Engineer: How can a minibinder grip a site that mixes exposed aromatic rings and greasy strands with polar and charged groups? The target is RimI, the bacterial acetylase of ribosomal protein S18.

Target: MREESKRKKDIHILLADMKYIDSCIEILQNSDLGRAYFSDYEKAANMLTYAVGQENIYVALDENEKCLGFIYYMTNGVFGSYPYLHIVAVKEEYRSCGIGKQLMKFFEDNASDSSSAKYFLTVDDFNPGAKKLYENLGYKCVGELPDFYKKGINCYLMMKRRG

Starting binder: MPFKFFNPDNGYFFPMDDEERERLMRIAKRHIKELKNSGEAYRVLKKLYKSGNRPAFKRFIIWLVALRVLQKEEDDDDRR

This is the structural model for those sequences.
């Protein structure tokens, strides 16, 4: 009854402040992305602390204000006004409960108010689950960056048009 | 003109070693060759190479790939 019996989890999403930082670090470090690039606690903590201070992180909270996931994205100054998703991460025991999709919808609804918006992200080849999530949401691979983040790992640039 | 909106000093600084810097330089140059009006892109790349800021350098490379996609879409629309 594990994955098949899980139901969509009700959450609310709000701008992160520092009280959620430890939860975000733990969630990141217990993800495939975290194991690949953020096993060093100080690296994860410094990056997320900076991002929270820049107001680039939103957290998904349950009815008890428990942090179940987060999304880190940028809207300006990086991709000439196109939204760019850096990280979406969900607490391991709550994966497949619709939290990732809800965070992605929040990103797409809030990162641009243009009807012609385009959304960009990258995903590594070792993370086919995330790539499938993005494909199911309408993202398409538009470029490849072999050996980009780490030698021997292919990285896909993905794009979605609004609408 | 598209490179005026890229700020290489905006963001978290994390240094690169020489091997990674040279690797990212080769990747960046490959993608710049495929762009129209590549001169400004090389200027920004030179600044990034000197600074050694890994996240900014990586963001720039991702931007180069995205820009090529956007230029191709613009060209296809013009043919219609």
């Amino acid at each position: 009854m594990r994955e098949e019996s899980k139901r969509k989890k009700d959450i609310h999403i709000l701008l992160a402040d520092m009280k959620y930082i430890d939860s975000c670090i733990e969630i990141l470090q217990n993800s495939d992305l975290g194991r690949a690039y953020f096993s060093d606690y100080e690296k994860a903590a410094n990056m997320l602390t900076y991002a929270v201070g820049q107001e680039n992180i939103y957290v998904a909270l349950d009815e008890n204000e428990k942090c179940l996931g987060f999304i880190y994205y940028m809207t300006n100054g990086v991709f000439g006004s196109y939204p760019y998703l850096h990280i979406v991460a969900v607490k391991e025991e709550y994966r497949s409960c619709g939290i990732g999709k809800q965070l992605m919808k929040f990103f797409e609804d809030n990162a641009s108010d243009s009807s012609s918006a385009k959304y960009f992200l990258t995903v590594d080849d070792f993370n086919p689950g995330a790539k499938k999530l993005y494909e199911n949401l309408g993202y398409k691979c538009v470029g490849e960056l072999p050996d980009f983040y780490k030698k021997g790992i292919n990285c896909y640039l993905m794009m979605k048009r609004r609408g | 003109m598209p490179f005026k909106f890229f700020n290489p000093d905006n963001g978290y600084f994390f240094p690169m070693d020489d091997e990674e810097r040279e690797r990212l330089m080769r990747i960046a140059k490959r993608h710049i060759k495929e762009l129209k009006n590549s001169g400004e892109a090389y200027r920004v790349l030179k600044k990034l190479y000197k600074s050694g800021n890994r996240p900014a350098f990586k963001r720039f490379i991702i931007w180069l790939v995205a820009l090529r996609v956007l230029q191709k879409e613009e060209d296809d629309d013009d043919r219609r």

Analyst: It has to cover those nonpolar surfaces without stranding polar groups away from water. Every structure and outcome here comes from prediction, with no laboratory measurement behind it.

Engineer: Take binder edits I27K+W63M. I27, in helix 1, grazes target P146, D147 and F148; W63, in helix 3, lies against target F79 and Y82.

Analyst: The mutant ranks about level, so the parent sequence stays. K27 hydrogen-bonds to the target's P146 backbone, while M63 keeps only F79. Gains and losses may cancel.

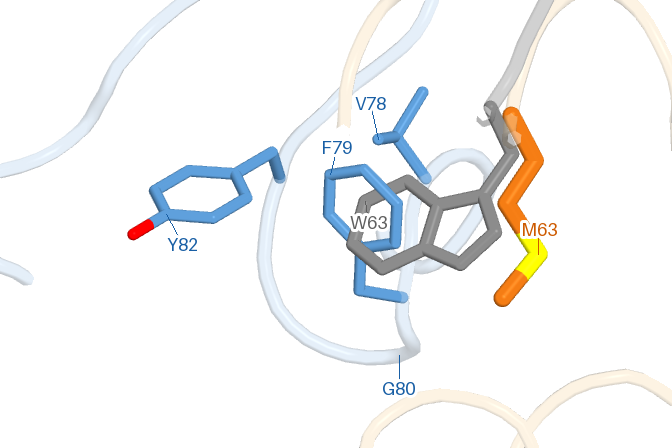
W63M beside target V78, F79, G80 and Y82, with the old side chain gray, the new orange and target residues blue. Each close-up shows one of several predicted models, with close polar atoms joined by dashes; some don't hold up in repeat predictions, and the text doesn't count them.

Engineer: What about N10S, at a binder loop position with no lasting target contact?

Analyst: The ranking hardly moves, and the edit is dropped. Serine finds no steady partner either.

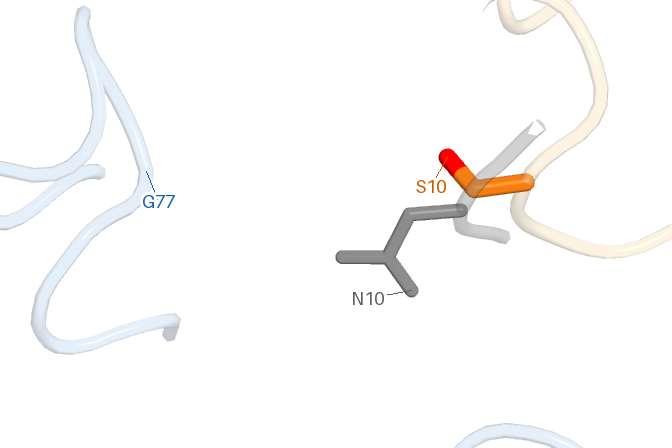
N10S near target G77.

Engineer: And K58E+L67Y in helix 3? K58 rests on target F148 and Y149; L67 has no stable contact.

Analyst: The modelled interaction gets stronger, making this the parent sequence. E58 keeps both rings, and Y67 reaches target F79. Binder R54 leaves the like-charged target K43 and hydrogen-bonds to the target's Y149 backbone. Added aromatic packing and less repulsion could both help, but neither edit is isolated.

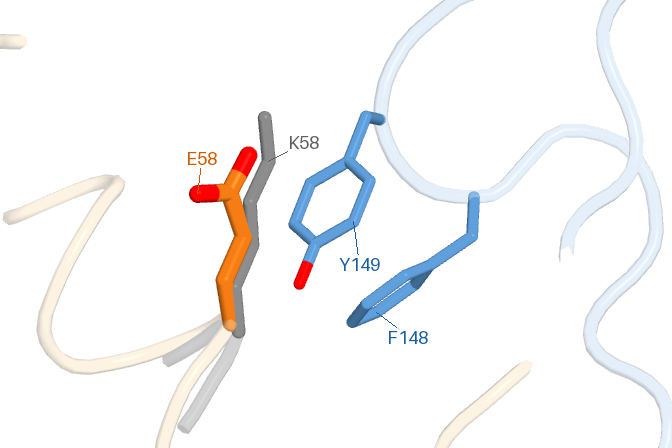
K58E with target F148 and Y149.

Engineer: Binder loop residue G11 just brushes target Y50. What does G11Y do?

Analyst: It ranks better and is carried forward. Y11 settles against target M74 and H86, while binder D9 and Y12 gain hydrogen bonds to target Y50 and N46. The ring probably fills space that glycine leaves empty.

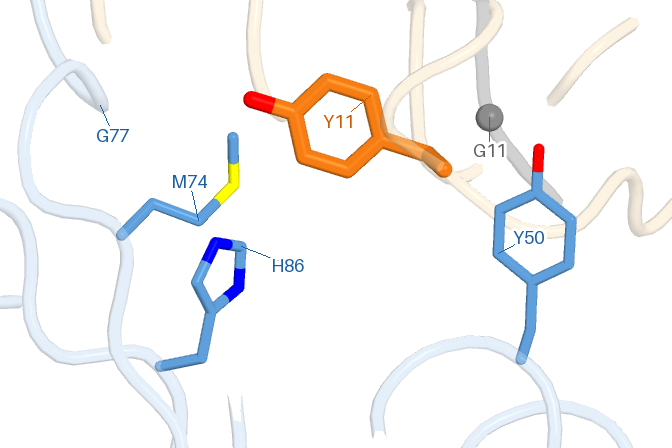
G11Y among target Y50, M74, G77 and H86.

Engineer: How about R30D+A66P? R30, in helix 1, has no steady partner; A66, in helix 3, touches target F79 and F120.

Analyst: This pair is predicted to weaken binding and is discarded. D30 remains unengaged, and P66 adds target L157. Proline lacks the amide hydrogen a helix needs, so distortion may outweigh that contact, though R30D could contribute.

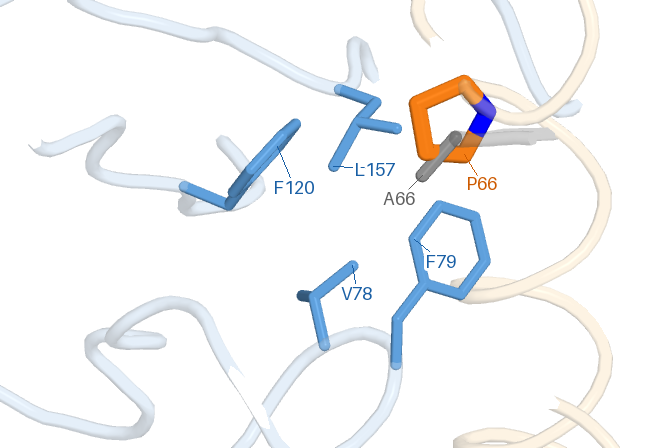
A66P with target V78, F79, F120 and L157.

Engineer: Consider F3I+R23P. Loop residue F3 skims target F79; R23, in helix 1, hydrogen-bonds to the backbone of target D147 and F148.

Analyst: It ranks far worse, so the parent sequence stands. Neither replacement holds a target contact. Proline removes those hydrogen bonds and may disrupt helix 1, but its effect cannot be separated from F3I.

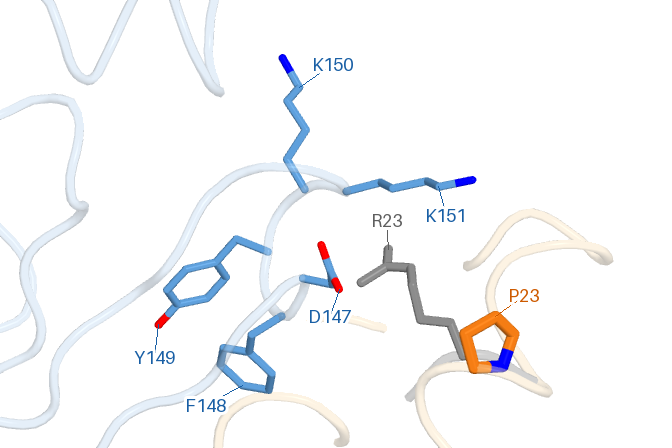
R23P near target D147, F148, Y149, K150 and K151.

Engineer: What of D9N+F57L? D9's loop backbone hydrogen-bonds to target Y50; F57, in helix 3, makes no sustained contact.

Analyst: Predicted binding is essentially unchanged, and neither edit is kept. N9 preserves the bond, as a backbone interaction allows, and L57 stays off the target.

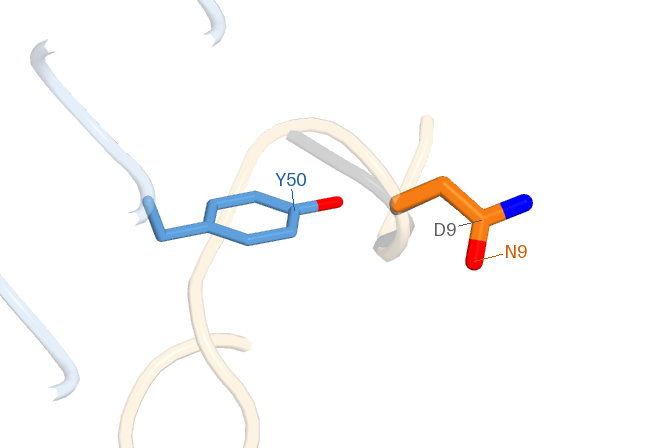
D9N beside target Y50.

Engineer: And N10E+R59F? N10 now leans on target M74; R59, in helix 3, hydrogen-bonds to target Y84 and H86.

Analyst: The mutant ranks alongside the parent sequence without replacing it. E10 only grazes target Y50 and M74, while F59 lies against G77, Y84 and H86. Packing may compensate for the lost hydrogen bonds.

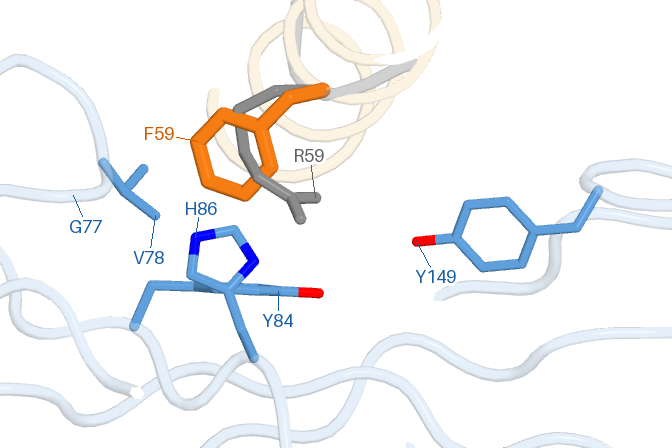
R59F with target G77, V78, Y84, H86 and Y149.

Engineer: Then Y12F+E19I? Loop residue Y12 covers target N46, M47 and Y50, hydrogen-bonding to N46. E19, in helix 1, brushes target K151.

Analyst: The modelled interaction holds steady, and both edits are left behind. F12 keeps the packing and adds target K43; I19 has no lasting contact. The tyrosine hydroxyl seems dispensable.

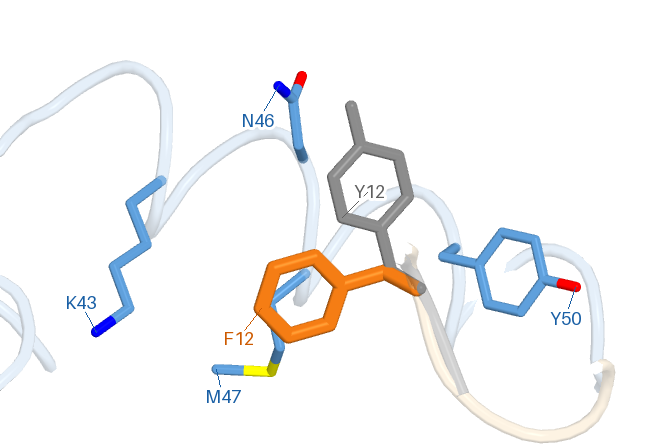
Y12F against target K43, N46, M47 and Y50.

Engineer: What happens with R30E+E58D? R30 is still unpartnered, and E58 sits on target F148 and Y149.

Analyst: It ranks much the same and is not adopted. The shorter D58 reaches both rings, and E30 engages nothing steadily. Tolerance of an acid at position 30 points toward proline as the problem in R30D+A66P.

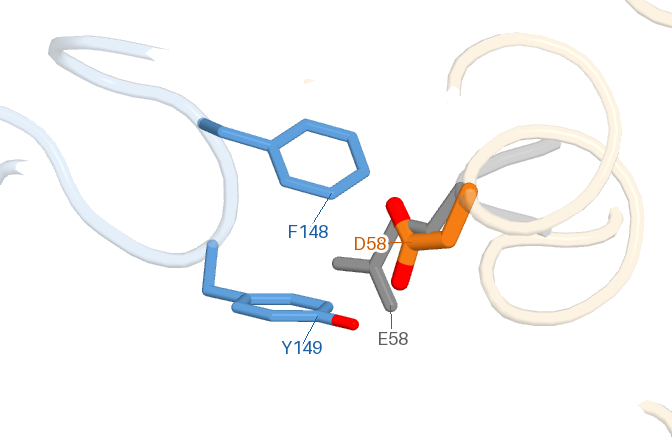
E58D with target F148 and Y149.

Engineer: How does R23M+L70R fare? R23 bonds to the target's D147 and F148 backbone; L70, in helix 3, nestles against target F79, Y82, K118 and F120.

Analyst: It ranks far worse and is dropped. No reliable bound arrangement emerges, so new contacts are unknown. Methionine cannot make arginine's hydrogen bonds, and R70 would put positive charge in a largely aromatic patch beside target K118. Either might matter.

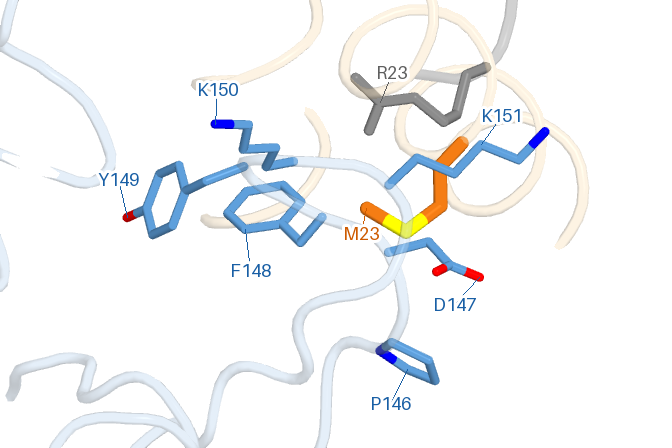
R23M, with the mutant laid onto the parent sequence's pose, near target P146, D147, F148, Y149, K150 and K151.

Engineer: What about P2N+R23E? Loop residue P2 touches target F79, and R23 has those same backbone bonds.

Analyst: The ranking barely changes, so the parent sequence remains. N2 only skims F79, and E23 loses the bonds, though binder M1 and F3 now meet F79. R23 thus looks replaceable, making L70R and possibly helix disruption by R23P likelier explanations for the earlier large drops.

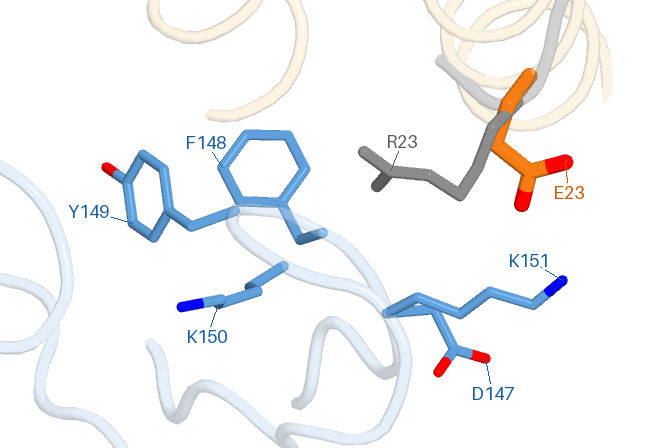
R23E near target D147, F148, Y149, K150 and K151.

Engineer: And D9S+F14Y in the binder loop? D9's backbone bonds to target Y50, and F14 lies along target K43.

Analyst: Predicted binding stays level, and neither is retained. Both contacts survive, consistent with position 9 working through its backbone and position 14 accepting either ring.

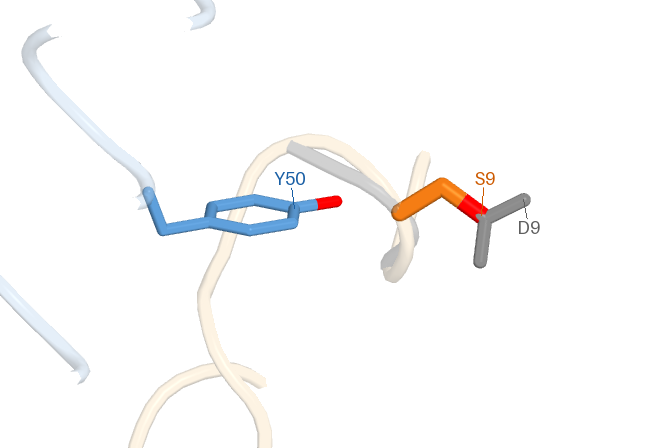
D9S beside target Y50.

Engineer: Take I62W+V69A in helix 3. I62 contacts target Y84 and F148; V69 contacts target V142 and M159.

Analyst: This is predicted to strengthen binding and becomes the parent sequence. W62 spreads across target T122, L145, F148, C155, Y156 and L157 and hydrogen-bonds to Y149. A69 keeps only V142. The broad indole plausibly fills a hollow better than isoleucine, although the smaller A69 might also help seat the helix.

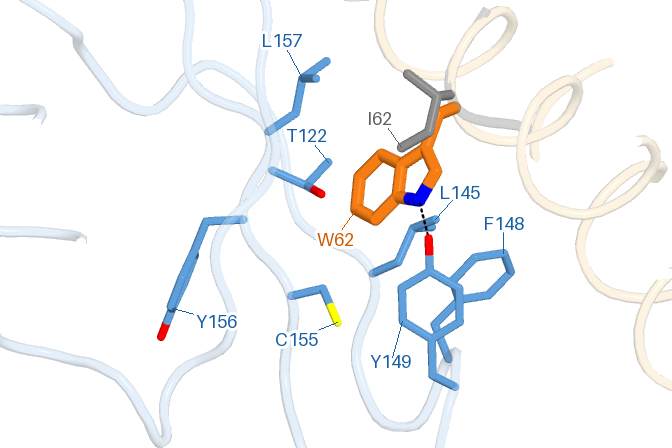
I62W among target T122, L145, F148, Y149, C155, Y156 and L157.

Engineer: What about Y12M+V65A? Y12 now rests on target M47 and Y50; V65, in helix 3, meets target G143, L145 and L157.

Analyst: The modelled interaction gets much weaker, and the mutant is set aside. M12 still contacts target M47 and Y50, plus N46, but A65 scarcely reaches L145 and L157. Binder F14, I27 and H31 also lose contacts. A gap beneath helix 3 is a likely cause, though losing the ring at position 12 may count too.

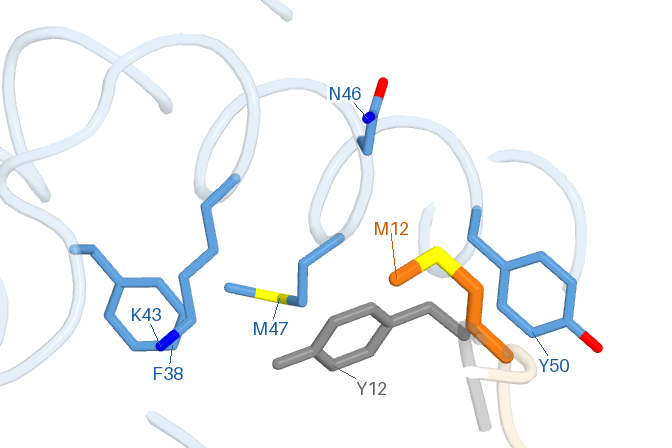
Y12M with target F38, K43, N46, M47 and Y50.

Engineer: And F14Y+E73V? F14 lies along target K43, while E73, in helix 3, forms a salt bridge with target R161.

Analyst: It ranks about even and is not carried forward. Y14 keeps K43, and V73 merely brushes R161. The salt bridge appears to add little, perhaps because water competes for both charges.

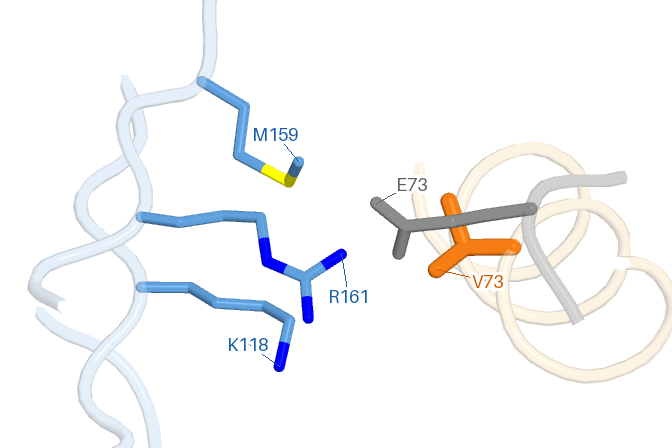
E73V near target K118, M159 and R161.

Engineer: Which design comes out best overall?

Analyst: The one carrying G11Y+K58E+I62W+L67Y+V69A, which ranks far better than the start and has a confidently predicted interface.

Final binder: MPFKFFNPDNYYFFPMDDEERERLMRIAKRHIKELKNSGEAYRVLKKLYKSGNRPAFERFIWWLVAYRALQKEEDDDDRR

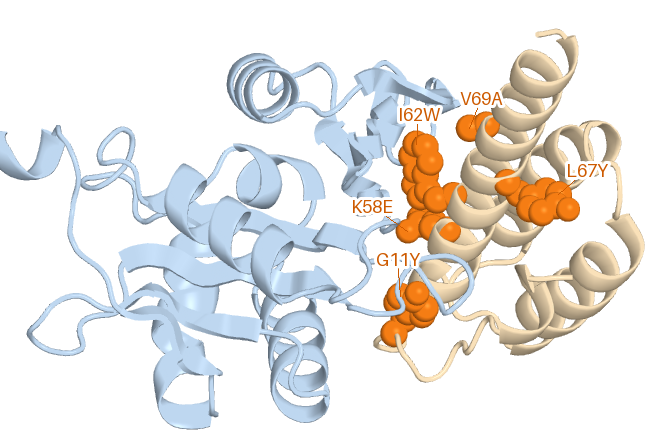
The final complex, with the target pale blue, the binder pale orange and side chains that differ from the start as orange spheres.

Engineer: So what does this target want from a binder?

Analyst: The predictions favor broad nonpolar packing from helix 3, supported by an aromatic loop. The clearest single gain is binder Y11 against target M74 and H86. Paired edits suggest tryptophan at 62 near target L145, F148 and L157, valine at 65 beside it, tyrosine at 67 on target F79, and leucine at 70 near target F79 and K118. Binder position 58 accepts either acid, 69 can be small, and 12 takes tyrosine or phenylalanine over target M47 and Y50.

The side-chain polar bonds of binder R23, R59 and E73 look negotiable. The predictions argue against proline within the contacting helices, arginine at 70, and shrinking 65 while removing the ring at 12, though each warning rests on paired edits.